# Designing a nanobody against a Cache domain protein

The target is a Cache domain family protein from Acidobacteriota, and the sequence used may cover just one domain of it.

Target sequence: MSRRLVISIWTCALLSACSHLHTTSNKDGLQATQPSTASSISKSDRGTPEEAKALLDRAIDHYKGVGRDKALSDFNSKTAGFIDRDLYVVCIDSKRKVVANGGFPQYIGGPVDLLRDASGHSMGKAIEDAANSADGKVEYAWLNPVTHVTEKKLGFFKKIGDDICGVGAYSRN

The binding site is a short stretch of helix and loop, and the binder is a 114-residue nanobody.

Starting nanobody: QVQLVESGGGLVQVGGSLRLSCVVSGSISDIYIMGWYRQAPGKRREMVADIFFNGITQYAGSVKGRFTISRDNAKKTSYLQMNNVKPEDTGVYYCRLIDGDDYWGQGTQVTVSS

In silico complex, binder last:
Amino acid sequence: MSRRLVISIWTCALLSACSHLHTTSNKDGLQATQPSTASSISKSDRGTPEEAKALLDRAIDHYKGVGRDKALSDFNSKTAGFIDRDLYVVCIDSKRKVVANGGFPQYIGGPVDLLRDASGHSMGKAIEDAANSADGKVEYAWLNPVTHVTEKKLGFFKKIGDDICGVGAYSRN
Amino acid sequence: QVQLVESGGGLVQVGGSLRLSCVVSGSISDIYIMGWYRQAPGKRREMVADIFFNGITQYAGSVKGRFTISRDNAKKTSYLQMNNVKPEDTGVYYCRLIDGDDYWGQGTQVTVSS
């Protein structure tokens, strides 16, 4: 029985300085502010399902317009416009290898079965089934690269050439 | 049969350095992830560092900047360089390998003394 390959990420939480209720004029720390929480994160920091679908449509158009190799390289690039807040493109090829993953580049070039949801189930079949379904949708639990917690994710997947590509939107638990 | 053998553990003073090695033997196809985990007395086993087949590394926040993981694919070996060690780094260090299946070494003790 395969073991859960968990993305155990102690990603550095680069939190901005926080302040307490008490202010001091001569301090070695911070001024008082409200604590930052997930509920105070602005909507601009989180992609919506509509934005995920739009990014996927733009990614498909890009793939058709510039060709496979250039498109995949751009999907993996931080500066080509396909990584937007917590939205990113994931692609797998016909040999079930990850060929693009803008959120988790450590998986690029490996088998899709290294991608396991929070329950330990391989994402390979789920992605393939979604790409063959009428609406392209699948729900799963995945680490959010911006919030650094595992969240529900609604993924949209489409076939393009011999690849399957998708973008998902995270939702609050 | 696949075996993972850790070495390099022992006693180290606070602020000192130690290098752990993990040698993989046996018939194995592709090594996708090599890692180091640790277990302090009374605590759960926790990830320390991972290195992926494409060279990307990940670290626990408590060791980032102090520890470095590396791998030598030709020797089927991973290394954990532990610098500026702290008392909380004390524990049994386990080598982990993923080739599709999950393999663990027997562990090597690291003890940080003041």

All structures and outcomes here come from computation, not from measured binding. Residues are numbered sequentially along each chain, without an antibody numbering scheme.

At the start, the nanobody's CDR2 makes most of the contacts. F52 rests against target Q106 and Y107, F53 against G109 and G110, and I56 against P105 and Q106. Binder N54 hydrogen-bonds to the backbone of target P105, Q106 and I108, and also touches Q106. In CDR1, Y32 lies against target P111 and L114. Each variant makes one edit to the baseline, the best design so far.

## CDR3 and the CDR2 contact loop

G100->L, in CDR3, is predicted to be beneficial. Glycine has no steady contact with the target, whereas leucine, in a shifted pose, packs against target D113 and L114. The gain plausibly comes from covering nonpolar surface on L114. This variant becomes the baseline.

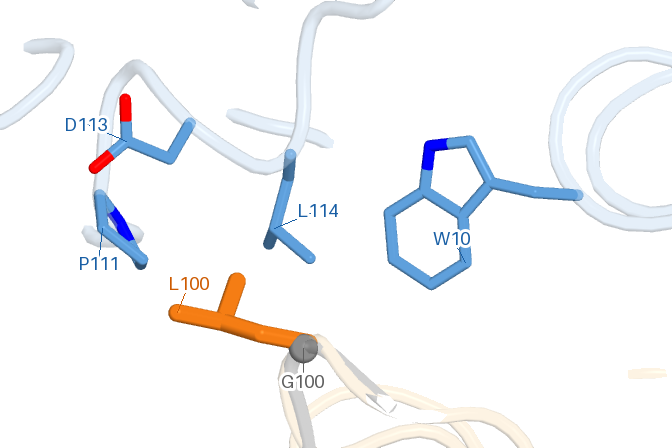
G100->L near target P111, D113 and L114, with the old binder overlaid on the new pose; in close-ups the old side chain is gray, the new one orange and target residues blue. Only one of the repeated predictions is pictured each time, with dashes for its possible hydrogen bonds; the discussion ignores those that don't recur across predictions.

With F52->D in CDR2, predicted affinity falls sharply. The phenylalanine lies against target Q106 and Y107, while the aspartate variant cannot be placed with confidence. A small, charged group is probably a poor substitute for a broad ring here.

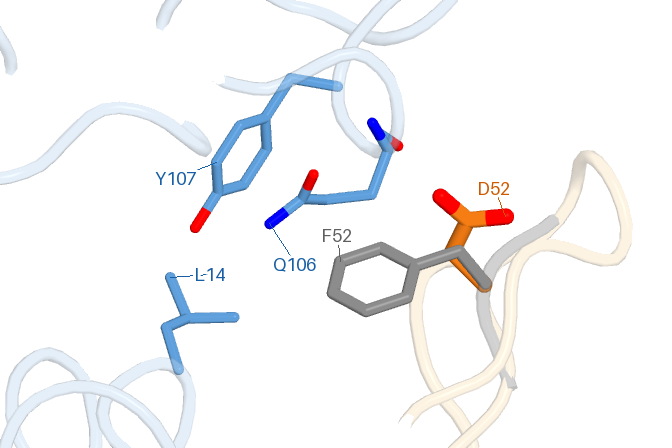
F52->D overlaid on the earlier pose, with target L14, Q106 and Y107.

N54->W, also in CDR2, is predicted to be strongly deleterious. Asparagine's compact amide bonds to the target backbone at P105, Q106 and I108. Tryptophan is much bulkier and is unlikely to reproduce that geometry, which may be why no reliable pose emerges.

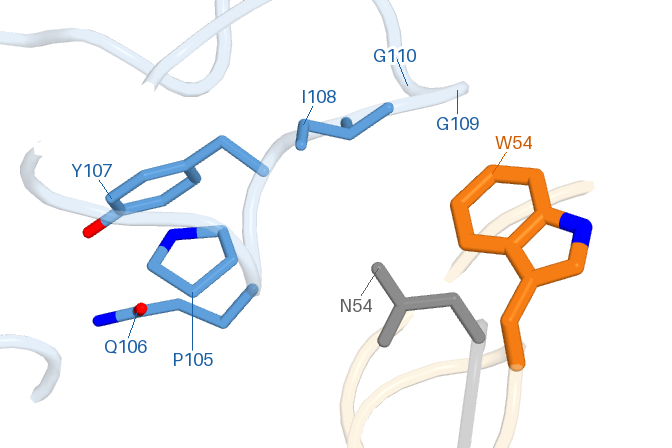
N54->W overlaid on the earlier pose, with target residues P105 through G110.

## CDR1 and the neighboring loops

Y32->V lowers predicted affinity. Tyrosine covers target P111 and L114, but the shorter valine holds neither. The pose shifts, and binder I31 picks up P111 while F53 picks up Y107 and L114. Binder L100, however, loses D113 and L114, suggesting that the tyrosine also helps hold CDR3 against the target.

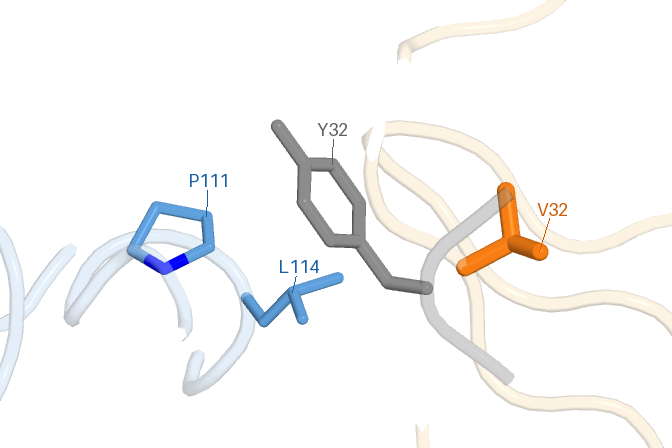
Y32->V beside target P111 and L114.

D102->S, in CDR3, is predicted to be neutral. Neither side chain contacts the target steadily, so this negative charge appears dispensable. The baseline keeps D102.

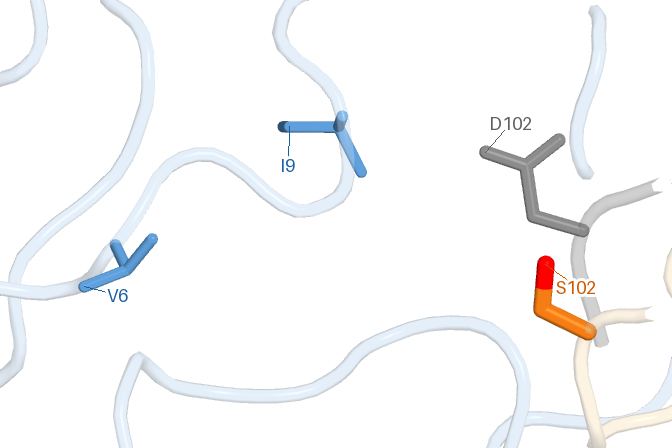
D102->S with target V6 and I9.

For F53->E in CDR2, the prediction is a large loss of affinity. In the baseline, the ring lies on target I108, G109 and G110; with glutamate, there is no dependable pose. Glycines leave the backbone exposed as a surface that probably suits a flat ring better than a carboxylate.

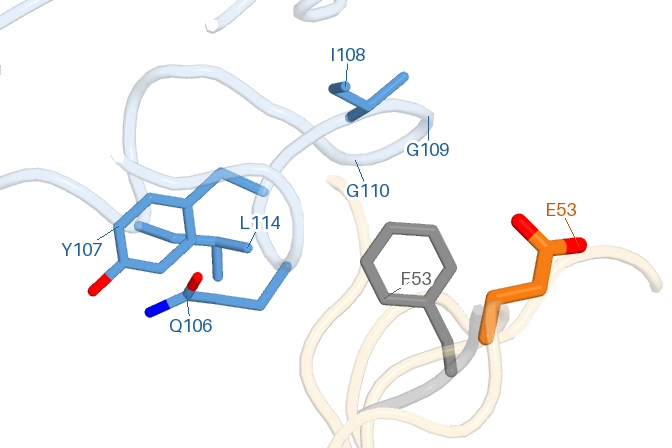
F53->E with target Q106 through G110 and L114.

L100->K is predicted to be deleterious. Leucine's packing on target D113 and L114 disappears, and lysine makes no lasting contact in the shifted pose. Although it could in principle pair with D113, no salt bridge forms, so nonpolar packing seems more useful here than a complementary charge.

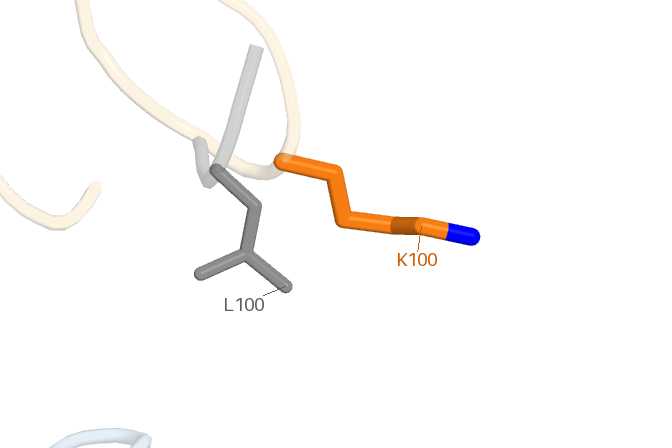
L100->K, with the old binder overlaid on the new pose and no target residue near enough to draw.

Predicted affinity drops steeply with Y32->M. The tyrosine's contacts with target P111 and L114 give way to a complex with no trustworthy pose. Since neither valine nor methionine replaces it, hydrophobicity alone appears insufficient. Aromatic rings often stack well on proline, and that may matter here.

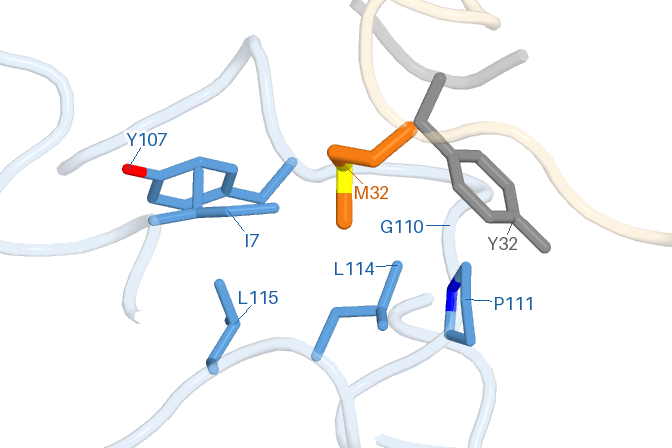
Y32->M with target Y107, G110, P111, L114 and L115.

## CDR3 and the flanks of CDR2

D50->N, in CDR2, is predicted to be deleterious. Neither residue has a steady target contact, yet the pose moves and binder L100 loses target L114. The aspartate may support the loops indirectly, but the contacts do not show how.

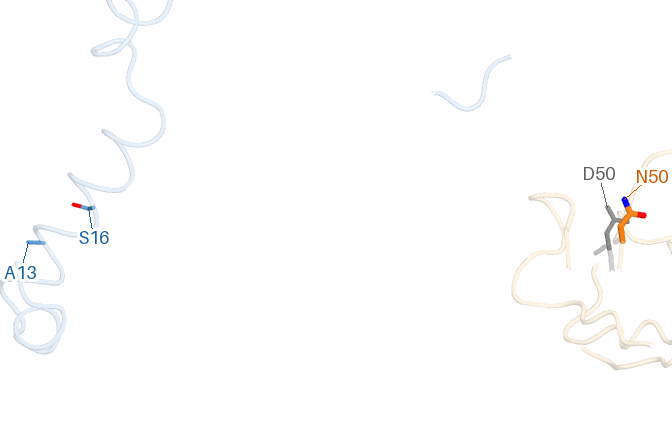
D50->N with target A13 and S16.

Predicted affinity also falls with D101->Y in CDR3. In the baseline, aspartate forms a salt bridge with target R3, near the N-terminus. Tyrosine has no charge to sustain that pairing and finds no other stable partner. The pose shifts and binder L100 comes off target L114, so either loss could contribute.

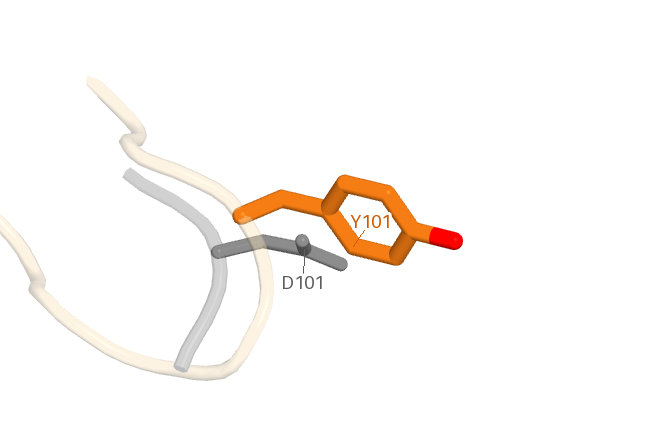
D101->Y, with the old binder overlaid on the new pose and no target residue within drawing range.

With I98->F, also in CDR3, predicted affinity rises. Isoleucine touches target W10, whereas phenylalanine packs against L114 and R116 in an adjusted pose. Binder F53 gains contact with L114 too. The larger ring probably helps enclose that leucine while offering a flat face to the arginine. This variant, carrying both F98 and L100, becomes the baseline.

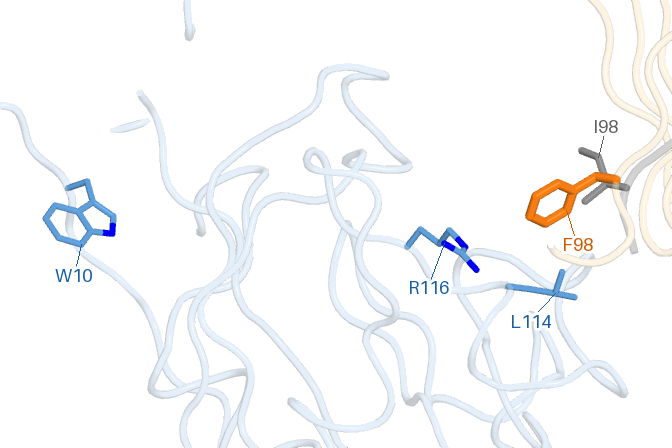
I98->F with target W10, L114 and R116.

Y59->N, at the far end of CDR2, leaves predicted affinity essentially unchanged. The pose shifts, but neither residue engages the target consistently, which fits a position outside the interface. Y59 is retained.

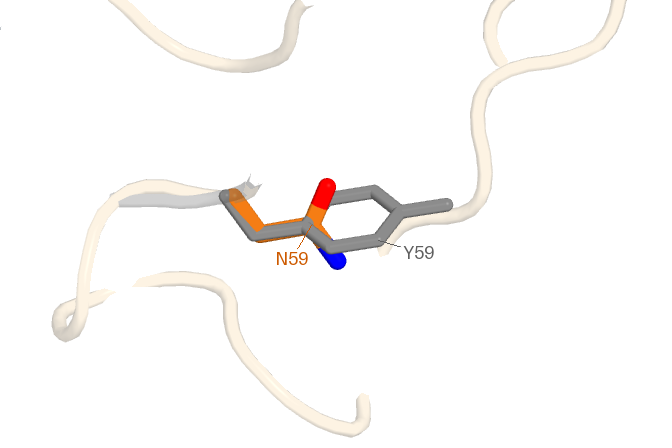
Y59->N, with the old binder overlaid on the new pose and no target residue close enough to show.

## CDR2 positions 52 and 53

F53->L is predicted to be strongly deleterious. Phenylalanine now spans target G109, G110 and L114, and leucine keeps none of these contacts. The pose shifts and binder Y32 reaches G110, without making up the loss. Because leucine is also nonpolar, the ring's size and flatness seem to be what count.

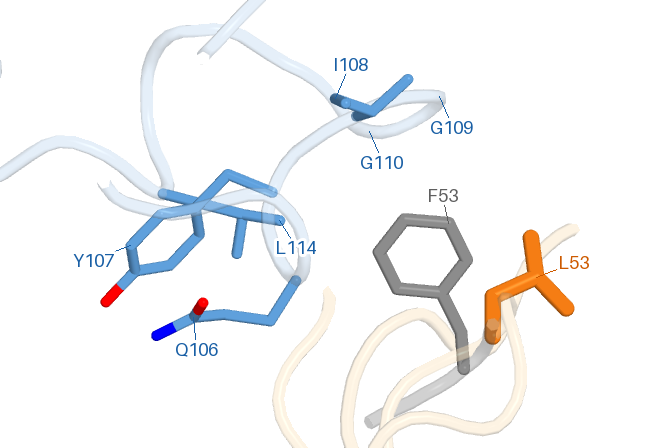
F53->L with target Q106 through G110 and L114.

F52->L likewise brings a large fall in predicted affinity. The ring's packing on target Q106 and Y107 is replaced by no credible binding arrangement. Taken with the aspartate variant, this suggests that losing the aromatic surface is costly whether or not a charge is introduced.

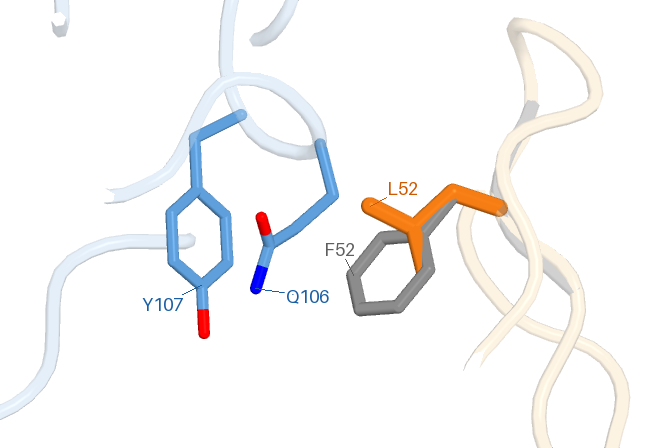
F52->L overlaid on the earlier pose, with target Q106 and Y107.

The edit F53->N is predicted to be highly deleterious. Phenylalanine covers target G109, G110 and L114, while the asparagine variant yields no convincing pose. Charged, aliphatic and neutral polar replacements all fare poorly here, consistent with a need for the ring.

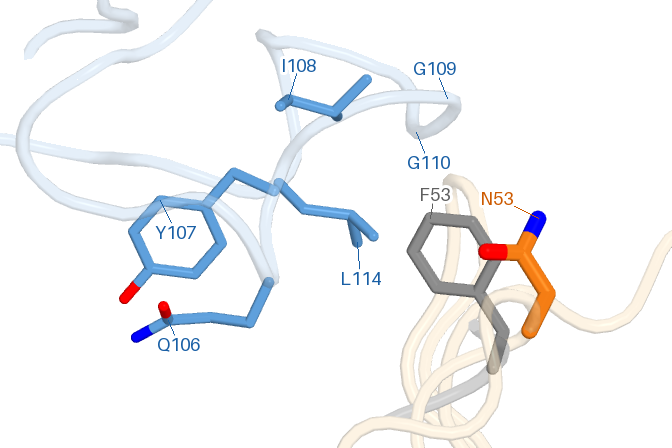
F53->N with target Q106 through G110 and L114.

## CDR3 position 100

L100->D sharply reduces predicted affinity. Where leucine packs on target D113 and L114, aspartate only grazes R116. The pose shifts, and binder N54 loses its packing against target Q106. Lost nonpolar contact is a likely cause, perhaps compounded by repulsion from D113.

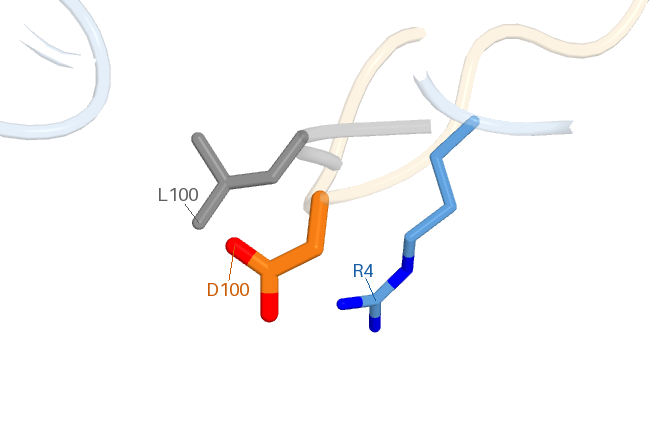
L100->D, with the old binder overlaid on the new pose and target R4 drawn.

L100->E is also predicted to be strongly deleterious. The longer glutamate holds neither target D113 nor L114, and binder F53 slips off L114 as the pose changes. All the charged replacements lose leucine's packing, and the acids fare worse than lysine, as might be expected beside a target aspartate.

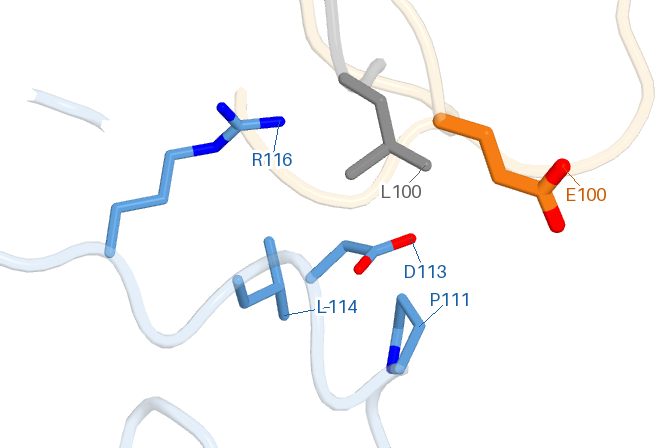
L100->E with target P111, D113, L114 and R116.

## The resulting interface

The best design combines G100->L and I98->F. Its predicted binding is far better than that of the starting nanobody, and the modelled interface is moderately confident.

Final nanobody: QVQLVESGGGLVQVGGSLRLSCVVSGSISDIYIMGWYRQAPGKRREMVADIFFNGITQYAGSVKGRFTISRDNAKKTSYLQMNNVKPEDTGVYYCRLFDLDDYWGQGTQVTVSS

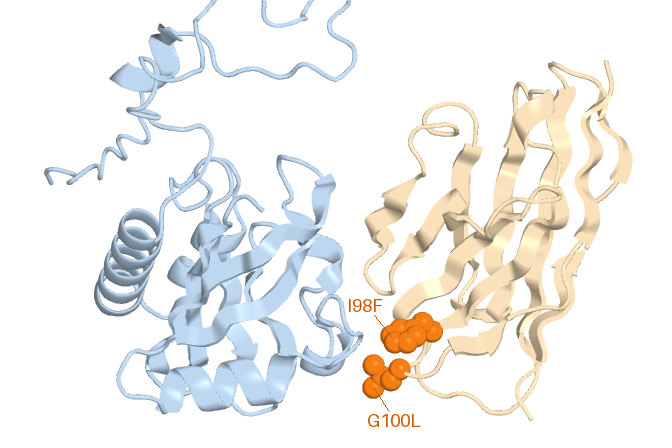
The final complex, with the target pale blue, the binder pale orange and side chains that differ from the start as orange spheres.

## What the target wants from a binder

The predictions favor aromatic and nonpolar packing along target residues P105 to R116, together with backbone hydrogen bonding. In CDR2, they favor phenylalanine at binder position 52 against target Q106 and Y107, and at 53 against G109, G110 and L114. The compact amide of binder N54 suits the backbone at P105, Q106 and I108. Binder I56 also packs on P105 and Q106, though no variant tests it.

Target L114 is the shared contact point of all three CDRs. Around it, the predictions favor the binder's F53, a tyrosine at 32 that also covers P111, a phenylalanine at 98 that reaches R116, and a leucine at 100 beside D113.

They disfavor non-aromatic replacements at binder positions 32, 52 and 53, even hydrophobic ones, as well as tryptophan's bulk at 54 and charge at 100, especially negative charge. D50 and D101 appear worth keeping, although each is tested with only one replacement. Positions 59 and 102 tolerate the edits tried, with no predicted gain.